Editing an antibody against a Bacillales ABM domain protein

The target is an ABM domain-containing protein from Bacillales: MIIIHAFLKVEPIHRNEFLEQAKKVTMPSQEEEGNISYQFFEDPEQPNEFVFIEKWKDQAAITYHEQTSHFKTFVSNVPGLLREPLHVELFEAAARQ

The starting antibody Fv, with heavy chain (HC) and light chain (LC) each numbered sequentially: VH: EVQLVQSGAEVKKPGSSVKVSCKASGGTFRNYIFSWVRQAPGQGLEWMGGILLIFGTINYAQKFQGRVTITADESTSTAYMELSSLRSEDTAVYYCARPLWYFYDEEIWGQGTLVTVSS VL: NFMLTQPHSVSESPGKTVTISCTRSSGSIADSFVYWYQQRPGSAPTTVIYRDSSRASGVPDRFSGSIDSSSNSASLTISGLKTEDEADYYCQSTGSSSTTLVFGGGTKLTVL

The predicted pose of the binder on its target:
């Protein structure tokens, strides 16, 4: 299992556009066979600071995700909405029982 | 600001090896794809191979398989390409190039390293 | 896996518009992002277009990129041509892996 954290600091004037883009990418990503989970959250103490928390079966699932139209649309439209470049963390993990 | 600075020009004899370095500044080194591309005089751009550290993924162009080795040192933010068994047709400018993995942002190119292979 | 085919050369007069094509031989052009590079004689390539249609930093609005799925191709369009646009132009896409690149053969643009 691979976990991705994508941190996005959104310009306040672009908040509504960002939320629209984030919602548009979420459900199609959740429908991919290789997706375990795909959600985004906002920091309650840091307005307009968001994280996507993504869980994928393996690297092949992520490669497929990068070829989808919903991924391509998101990464084309979102960078111009941010105060600073995207920050990504990746973890290889197994669930504990 | 992201920059890629490559090692200086080299003159090599046939049958020897060359190791070109590419030092990155700015950004998170392990999240970037480092690609090695060469250009022989009067020719187009030719992909040699690439590395993505966060997955430990390395791929080589079939033409260079067995002669090229791509490595990286995260502690110095430096990627390396070593080409062995040099021939005169390996005379080229060798570039490193780098996009951000996942957002596929603007690709940044190093200044190039001229490698001349002559007897 | 696949090839990207560009015209060997194109030419046009200052102030006019030129389009450089990049045709993918198999699979869909839309499966990965297309990049465009400009290379002036004696210089390293520089990015002009990334992610199909995004202009790189400092690149004028007269440069644009597009994708045409029906012809399985990408295009670089340069309007209001200037003599400084005279260069070699390369398209590039990713192969079956994020670390695998495929380059077009390059197009020499002459501004007469």
């Amino acid at each position: 299992m691979i976990i991705i954290h994508a941190f996005l600091k959104v310009e306040p004037i672009h908040r509504n556009e960002f939320l629209e883009q984030a919602k548009k990418v979420t459900m199609p990503s959740q429908e991919e066979e290789g997706n375990i989970s795909y959600q985004f959250f906002e920091d309650p103490e840091q307005p307009n600071e968001f994280v996507f928390i993504e869980k994928w079966k393996d690297q092949a699932a992520i490669t497929y995700h990068e070829q989808t139209s919903h991924f391509k649309t998101f990464v084309s439209n979102v960078p111009g909405l941010l105060r600073e470049p995207l920050h990504v963390e990746l973890f290889e993990a197994a669930a504990r029982q | 600001e992201v920059q890629l600075v490559q090692s200086g020009a080299e003159v090599k004899k046939p049958g020897s090896s060359v190791k070109v370095s590419c030092k990155a500044s700015g950004g998170t080194f392990r999240n970037y794809i480092f690609s090695w591309v060469r250009q022989a005089p009067g020719q187009g751009l030719e992909w040699m191979g690439g590395i993505l550290l966060i997955f430990g993924t390395i791929n080589y162009a079939q033409k260079f398989q067995g002669r090229v080795t791509i490595t990286a040192d995260e502690s110095t933010s430096t990627a390396y390409m070593e080409l062995s068994s040099l021939r005169s047709e390996d005379t080229a400018v060798y570039y490193c190039a780098r996009p951000l993995w996942y957002f596929y942002d603007e690709e940044i190119w190093g200044q190039g390293t001229l490698v001349t292979v002559s007897s | 896996n696949f090839m990207l085919t560009q015209p060997h050369s194109v030419s046009e007069s200052p102030g006019k518009t030129v389009t450089i094509s990049c045709t993918r031989s198999s699979g869909s052009i839309a499966d990965s992002f297309v990049y465009w590079y400009q290379q002036r004689p004696g210089s390293a390539p520089t990015t002009v277009i990334y992610r199909d249609s995004s202009r790189a930093s400092g690149v004028p609005d007269r440069f644009s990129g597009s994708i045409d799925s029906s012809s399985n191709s990408a295009s670089l369009t340069i309007s209001g041509l200037k003599t400084e646009d005279e260069a070699d132009y390369y398209c590039q896409s990713t192969g079956s892996s994020s670390t695998t690149l495929v380059f077009g053969g390059g197009t020499k643009l002459t501004v007469l």

All structures and effects on binding here are a prediction model's best guesses, not measurements.

Trial 1. What does HC Phe55Met do? In the starting design, our first template, this CDR-H2 ring rests against target Ile2, Gln59 and Leu90.

Result: The variant is expected to be a stronger binder and becomes the template. Methionine keeps target Gln59 and Leu90 and trades Ile2 for Ile62, perhaps because a flexible chain fits this patch better than a rigid ring. In CDR-H3, HC Tyr102 exchanges target Phe71 for Ala6 and Leu86, and HC Phe103 adds target Leu82.

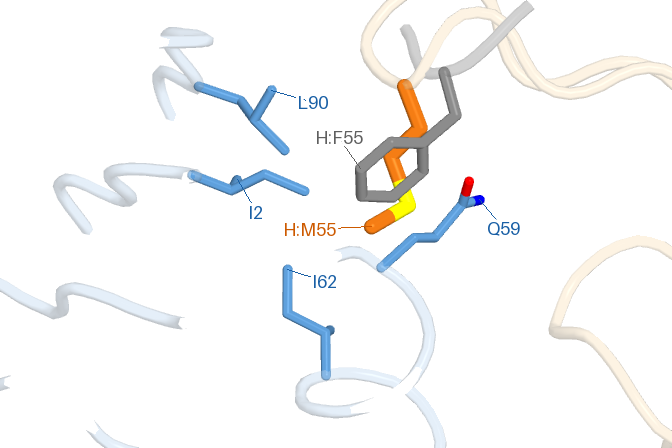
HC Phe55Met, with the old side chain gray, the new one orange, and target Ile2, Gln59, Ile62 and Leu90 blue. Here and below, any dashes link polar atoms that lie close in one sampled model; the text goes by what most predictions agree on, which may be fewer bonds.

Trial 2. How do HC Asn31Tyr and HC Phe103Leu fare together? The CDR-H1 asparagine hydrogen-bonds to the backbone of target Val88, while the phenylalanine sits among target Phe74, Val75, Pro79, Leu82 and Leu86.

Result: A much weaker binder is expected, so the template stays. Tyrosine lies against target Val88 and Glu89, leucine retains only target Leu86, and the antibody shifts position. Leucine probably underfills the hydrophobic patch, though either edit could be responsible.

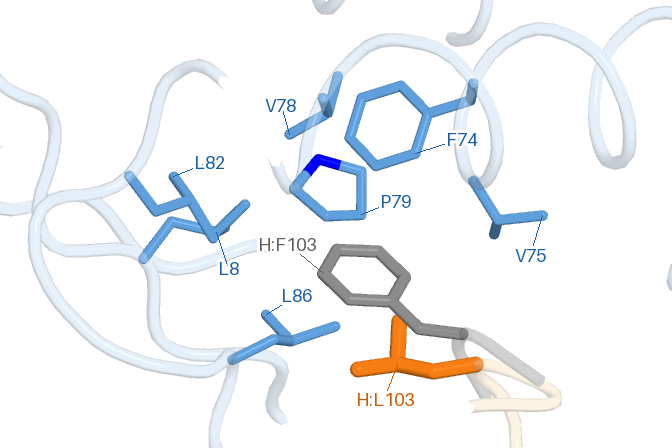
HC Phe103Leu with target Phe74, Val75, Pro79, Leu82 and Leu86.

Trial 3. What happens with LC Arg51Leu? This CDR-L2 arginine touches target Val75 and Ser76 and hydrogen-bonds to the Val75 backbone.

Result: This design is expected to be a far weaker binder and is set aside. Leucine still touches target Val75 but cannot make the hydrogen bond, which may help seat the antibody. Contacts vanish elsewhere too, including HC Met55 with target Ile62 and HC Trp101 with target Ile4.

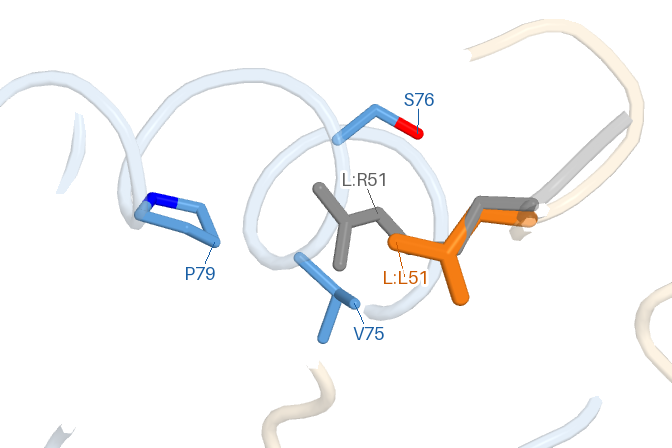
LC Arg51Leu beside target Val75, Ser76 and Pro79.

Trial 4. What about HC Asn31Ile with LC Ser53Asn? The HC asparagine bonds to the backbone of target Val88, while the CDR-L2 serine has no lasting target contact.

Result: The pair is expected to give a stronger binder, and both edits join the template. Isoleucine only grazes target Leu86 and Val88, and LC Asn53 finds no regular partner. HC Phe103 gains target Leu8, while HC Trp101 loses target Leu90 and HC Tyr102 loses target Val88. These contacts do not explain the gain, and neither edit can take sole credit.

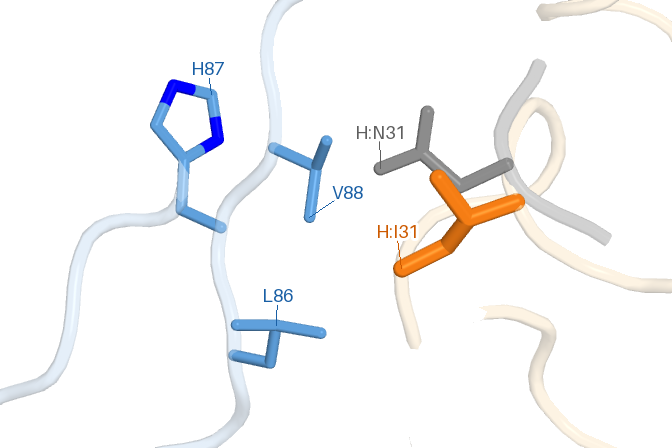
HC Asn31Ile near target Leu86, His87 and Val88.

Trial 5. How does HC Pro99Thr compare? This proline, near the start of CDR-H3, makes no consistent contact with the target.

Result: A stronger binder is expected, and the edit is carried forward. Threonine has no regular target partner either, but HC Trp101 now reaches target Val88. Removing proline's backbone constraint may let the loop settle more favorably.

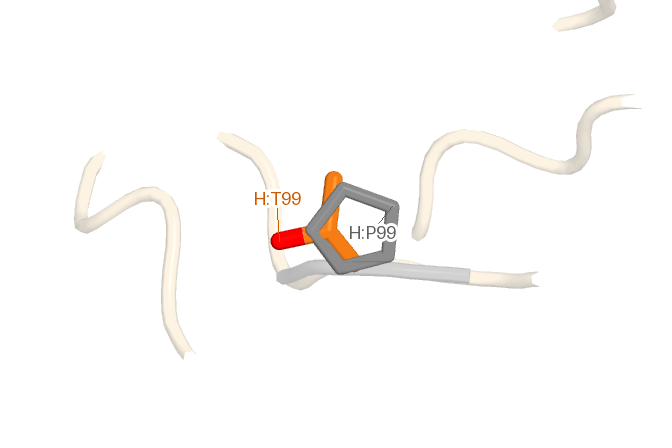
HC Pro99Thr, with no target residue close enough to show.

Trial 6. What comes of HC Leu100Trp? The CDR-H3 leucine leans on target Leu86.

Result: The variant is expected to be a weaker binder, so leucine stays. Tryptophan touches target Pro85 instead, and HC Ile54 loses target Val88, although HC Trp101 regains target Leu90. The large ring may be an awkward fit here.

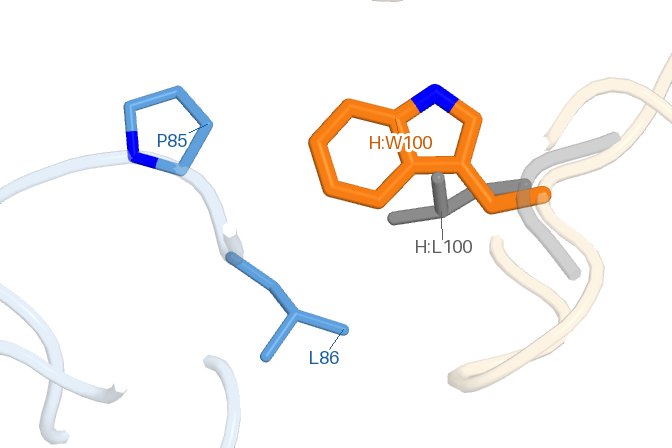
HC Leu100Trp with target Pro85 and Leu86.

Trial 7. What is the effect of LC Ser32Arg? This CDR-L1 serine makes a backbone hydrogen bond with target Lys72.

Result: Binding is expected to be about the same, and the template is unchanged. Arginine gives up that bond, forms a salt bridge with target Glu66 and touches target Gln67. The gains and losses may cancel.

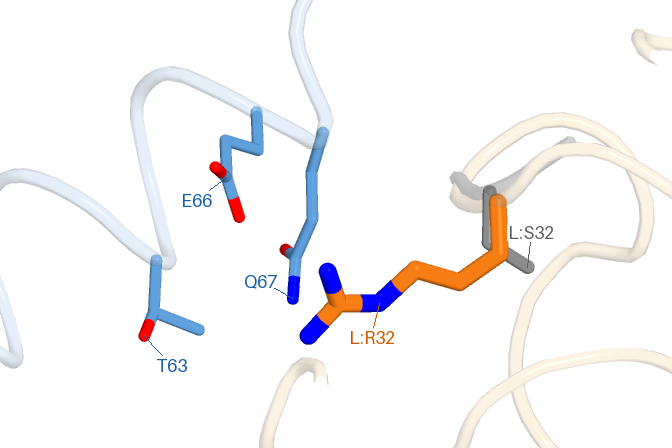
LC Ser32Arg near target Thr63, Glu66 and Gln67.

Trial 8. What do HC Leu100Tyr and LC Ser98His do as a pair? The leucine contacts target Leu86, and the CDR-L3 serine just brushes target Glu66.

Result: They are expected to make a weaker binder, and neither is kept. Tyrosine touches target Leu86 and hydrogen-bonds to its backbone, while histidine bonds to target Glu66. However, HC Trp101 loses target Val88. Together with trial 6, this suggests that large rings suit HC position 100 poorly, though the histidine may share the blame.

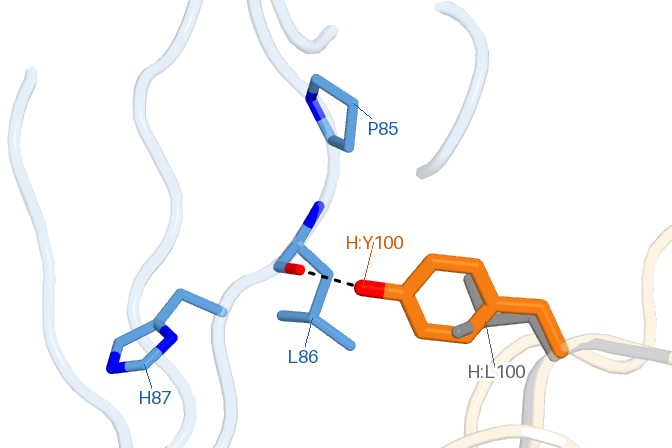
HC Leu100Tyr beside target Pro85, Leu86 and His87.

Trial 9. How does LC Phe33Trp fare? The CDR-L1 phenylalanine lies against target Lys72 and Val75.

Result: A comparable binder is expected, so phenylalanine remains. Tryptophan meets the same residues, with some reshuffling of contacts elsewhere. Its extra surface seems to add little.

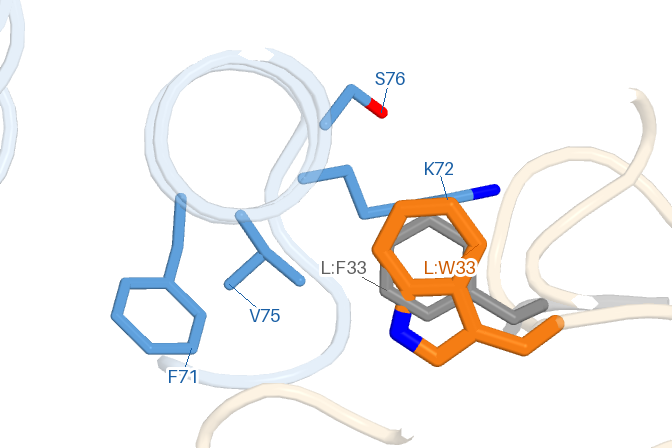
LC Phe33Trp with target Phe71, Lys72, Val75 and Ser76.

Trial 10. What follows from LC Asp31Ile? This CDR-L1 aspartate rests against target Gln67.

Result: The design is expected to be neither a stronger nor a weaker binder, and the template stays. Isoleucine also touches target Gln67, suggesting that this contact does not depend on charge.

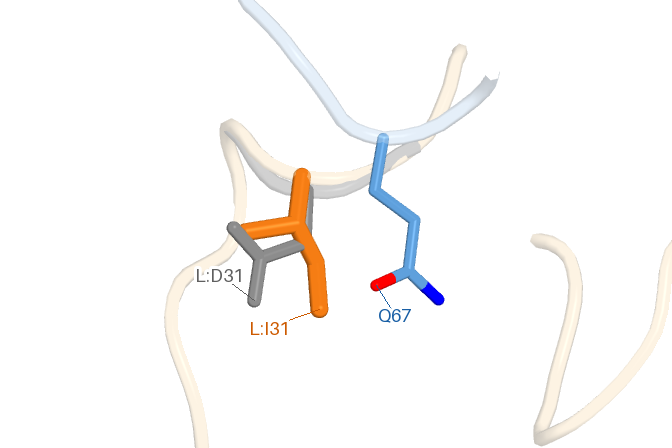
LC Asp31Ile next to target Gln67.

Trial 11. What does HC Tyr104Phe do? The CDR-H3 tyrosine touches target Glu66 and Phe71 and hydrogen-bonds to that glutamate.

Result: Expected binding hardly changes, and tyrosine is retained. Phenylalanine loses the hydrogen bond but preserves the packing, so the ring probably matters more than its hydroxyl.

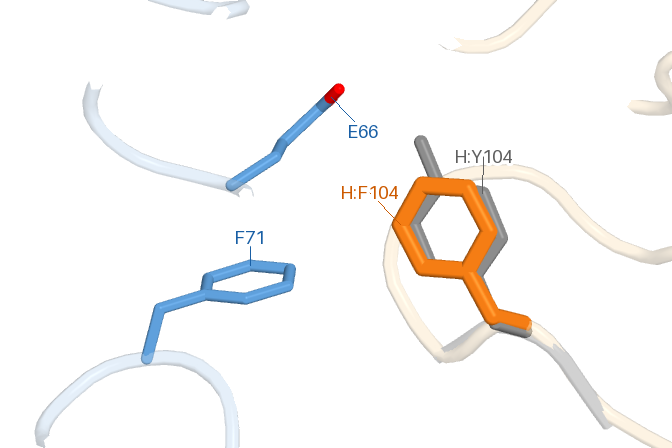
HC Tyr104Phe with target Glu66 and Phe71.

Trial 12. How about LC Ser32Ala? The template's serine has a backbone hydrogen bond with target Lys72.

Result: This is expected to be a similar binder and is not carried forward. Alanine keeps the bond, which needs only the main chain. With arginine also tolerated, the side chain here seems to matter little.

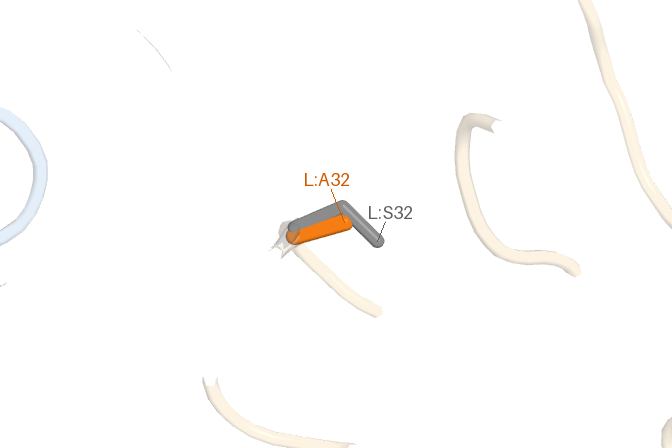
LC Ser32Ala, with no target residue near enough to draw.

Trial 13. What happens when HC Tyr102Arg accompanies LC Ala30Gly? The tyrosine contacts target Ala6 and Leu86 and hydrogen-bonds to target Glu54. The CDR-L1 alanine bonds through its backbone to target Lys72.

Result: A binder of about equal strength is expected, leaving the template as it is. Arginine forms salt bridges with target Glu54 and Glu66, keeping Leu86 but losing Ala6, while glycine preserves the backbone bond. Charge pairing may make up for the missing ring, although the two edits could also offset each other.

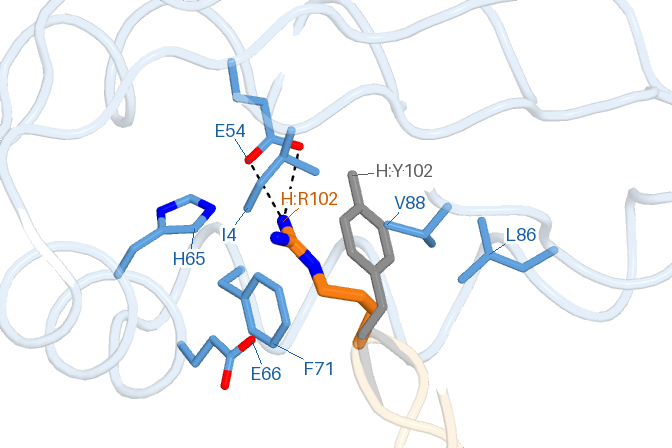
HC Tyr102Arg among target residues including Glu54, Glu66 and Leu86.

Trial 14. How does HC Trp101Arg compare? This CDR-H3 tryptophan sits against target Ile4 and Val88 and hydrogen-bonds to target Glu66.

Result: The variant is expected to be a much weaker binder, so tryptophan stays. Arginine makes a salt bridge with target Glu66 but loses the hydrophobic contacts. HC Ile54 also loses target Val88, and HC Met55 loses target Ile62 and its backbone bond to target Gln59. A charge pair apparently cannot replace the broad indole ring.

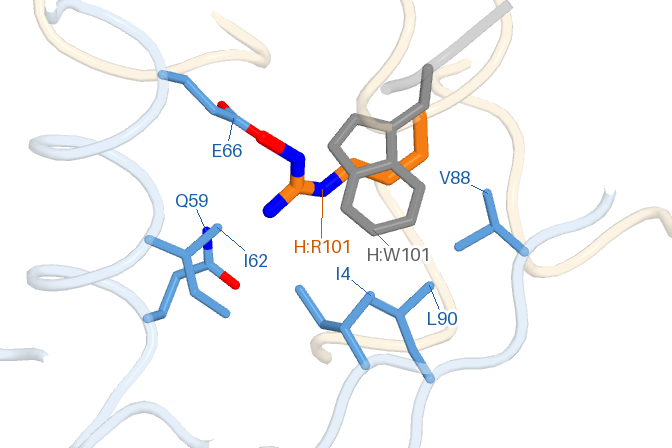
HC Trp101Arg among target residues including Ile4, Glu66 and Val88.

Trial 15. What comes of LC Asp52Trp? The CDR-L2 aspartate forms a salt bridge with target Lys72.

Result: A weaker binder is expected, and the edit is dropped. Tryptophan lies against the lysine, whose backbone partner switches from LC Ser32 to LC Asp31. The likely cost is leaving the lysine's positive charge unpaired.

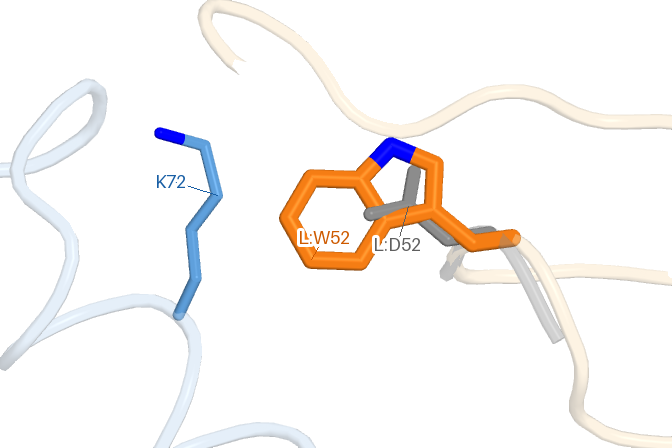
LC Asp52Trp beside target Lys72.

Trial 16. What is the effect of HC Thr57Leu? In the template, this CDR-H2 threonine only skims target Gln59.

Result: Binding is expected to stay roughly level, and threonine remains. Leucine's contact is just as faint, which may explain the tolerance. A new hydrogen bond between LC Ser98 and target Glu66 brings no evident benefit.

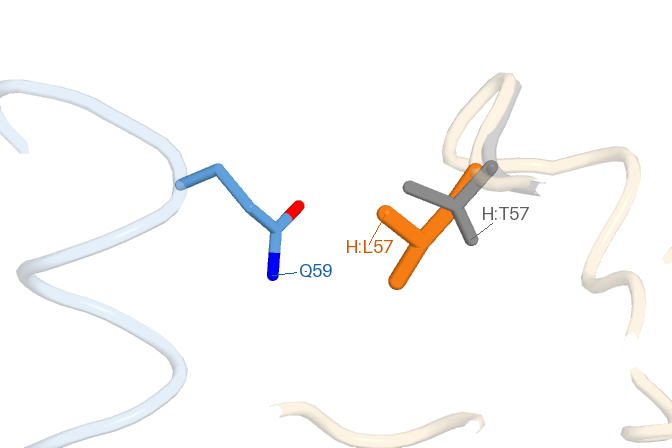
HC Thr57Leu near target Gln59.

The best design overall is the template from trial 5, carrying HC Asn31Ile, HC Phe55Met, HC Pro99Thr and LC Ser53Asn. Its interface is confidently modelled, and it is expected to be a much stronger binder than the start.

Its sequence: VH: EVQLVQSGAEVKKPGSSVKVSCKASGGTFRIYIFSWVRQAPGQGLEWMGGILLIMGTINYAQKFQGRVTITADESTSTAYMELSSLRSEDTAVYYCARTLWYFYDEEIWGQGTLVTVSS VL: NFMLTQPHSVSESPGKTVTISCTRSSGSIADSFVYWYQQRPGSAPTTVIYRDNSRASGVPDRFSGSIDSSSNSASLTISGLKTEDEADYYCQSTGSSSTTLVFGGGTKLTVL

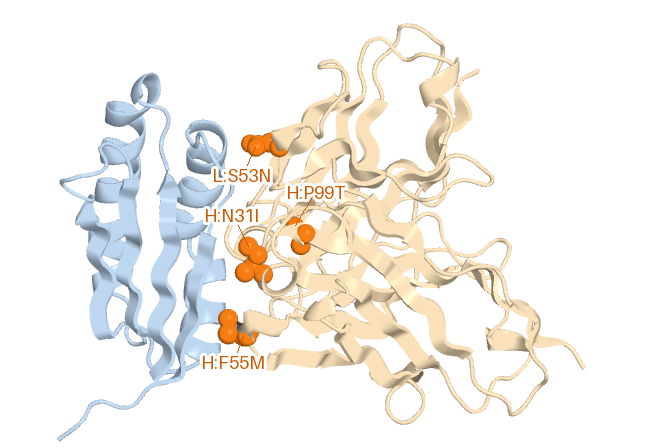
The final complex, with the target pale blue, the antibody pale orange and the changed side chains as orange spheres.

For this target, the predictions favor a largely hydrophobic CDR-H3. HC Trp101 covers target Ile4 and Val88, HC Phe103 occupies the patch around target Val75, Pro79 and Leu86, and either tyrosine or phenylalanine at HC 104 meets target Phe71. HC 102 supplies a polar partner for target Glu54. The predictions also prefer flexible methionine at HC 55, threonine over proline at HC 99, and HC Ile31 with LC Asn53 as a pair.

On the light chain, they favor LC Arg51 bonding to the backbone of target Val75, LC Asp52 pairing with target Lys72, and either ring tried at LC 33. LC 31, LC 32 and HC 57 appear tolerant. They argue against large rings at HC 100, hydrophobic replacements at LC 51 or 52, and giving up the aromatic side chain at HC 101 or, less certainly, HC 103.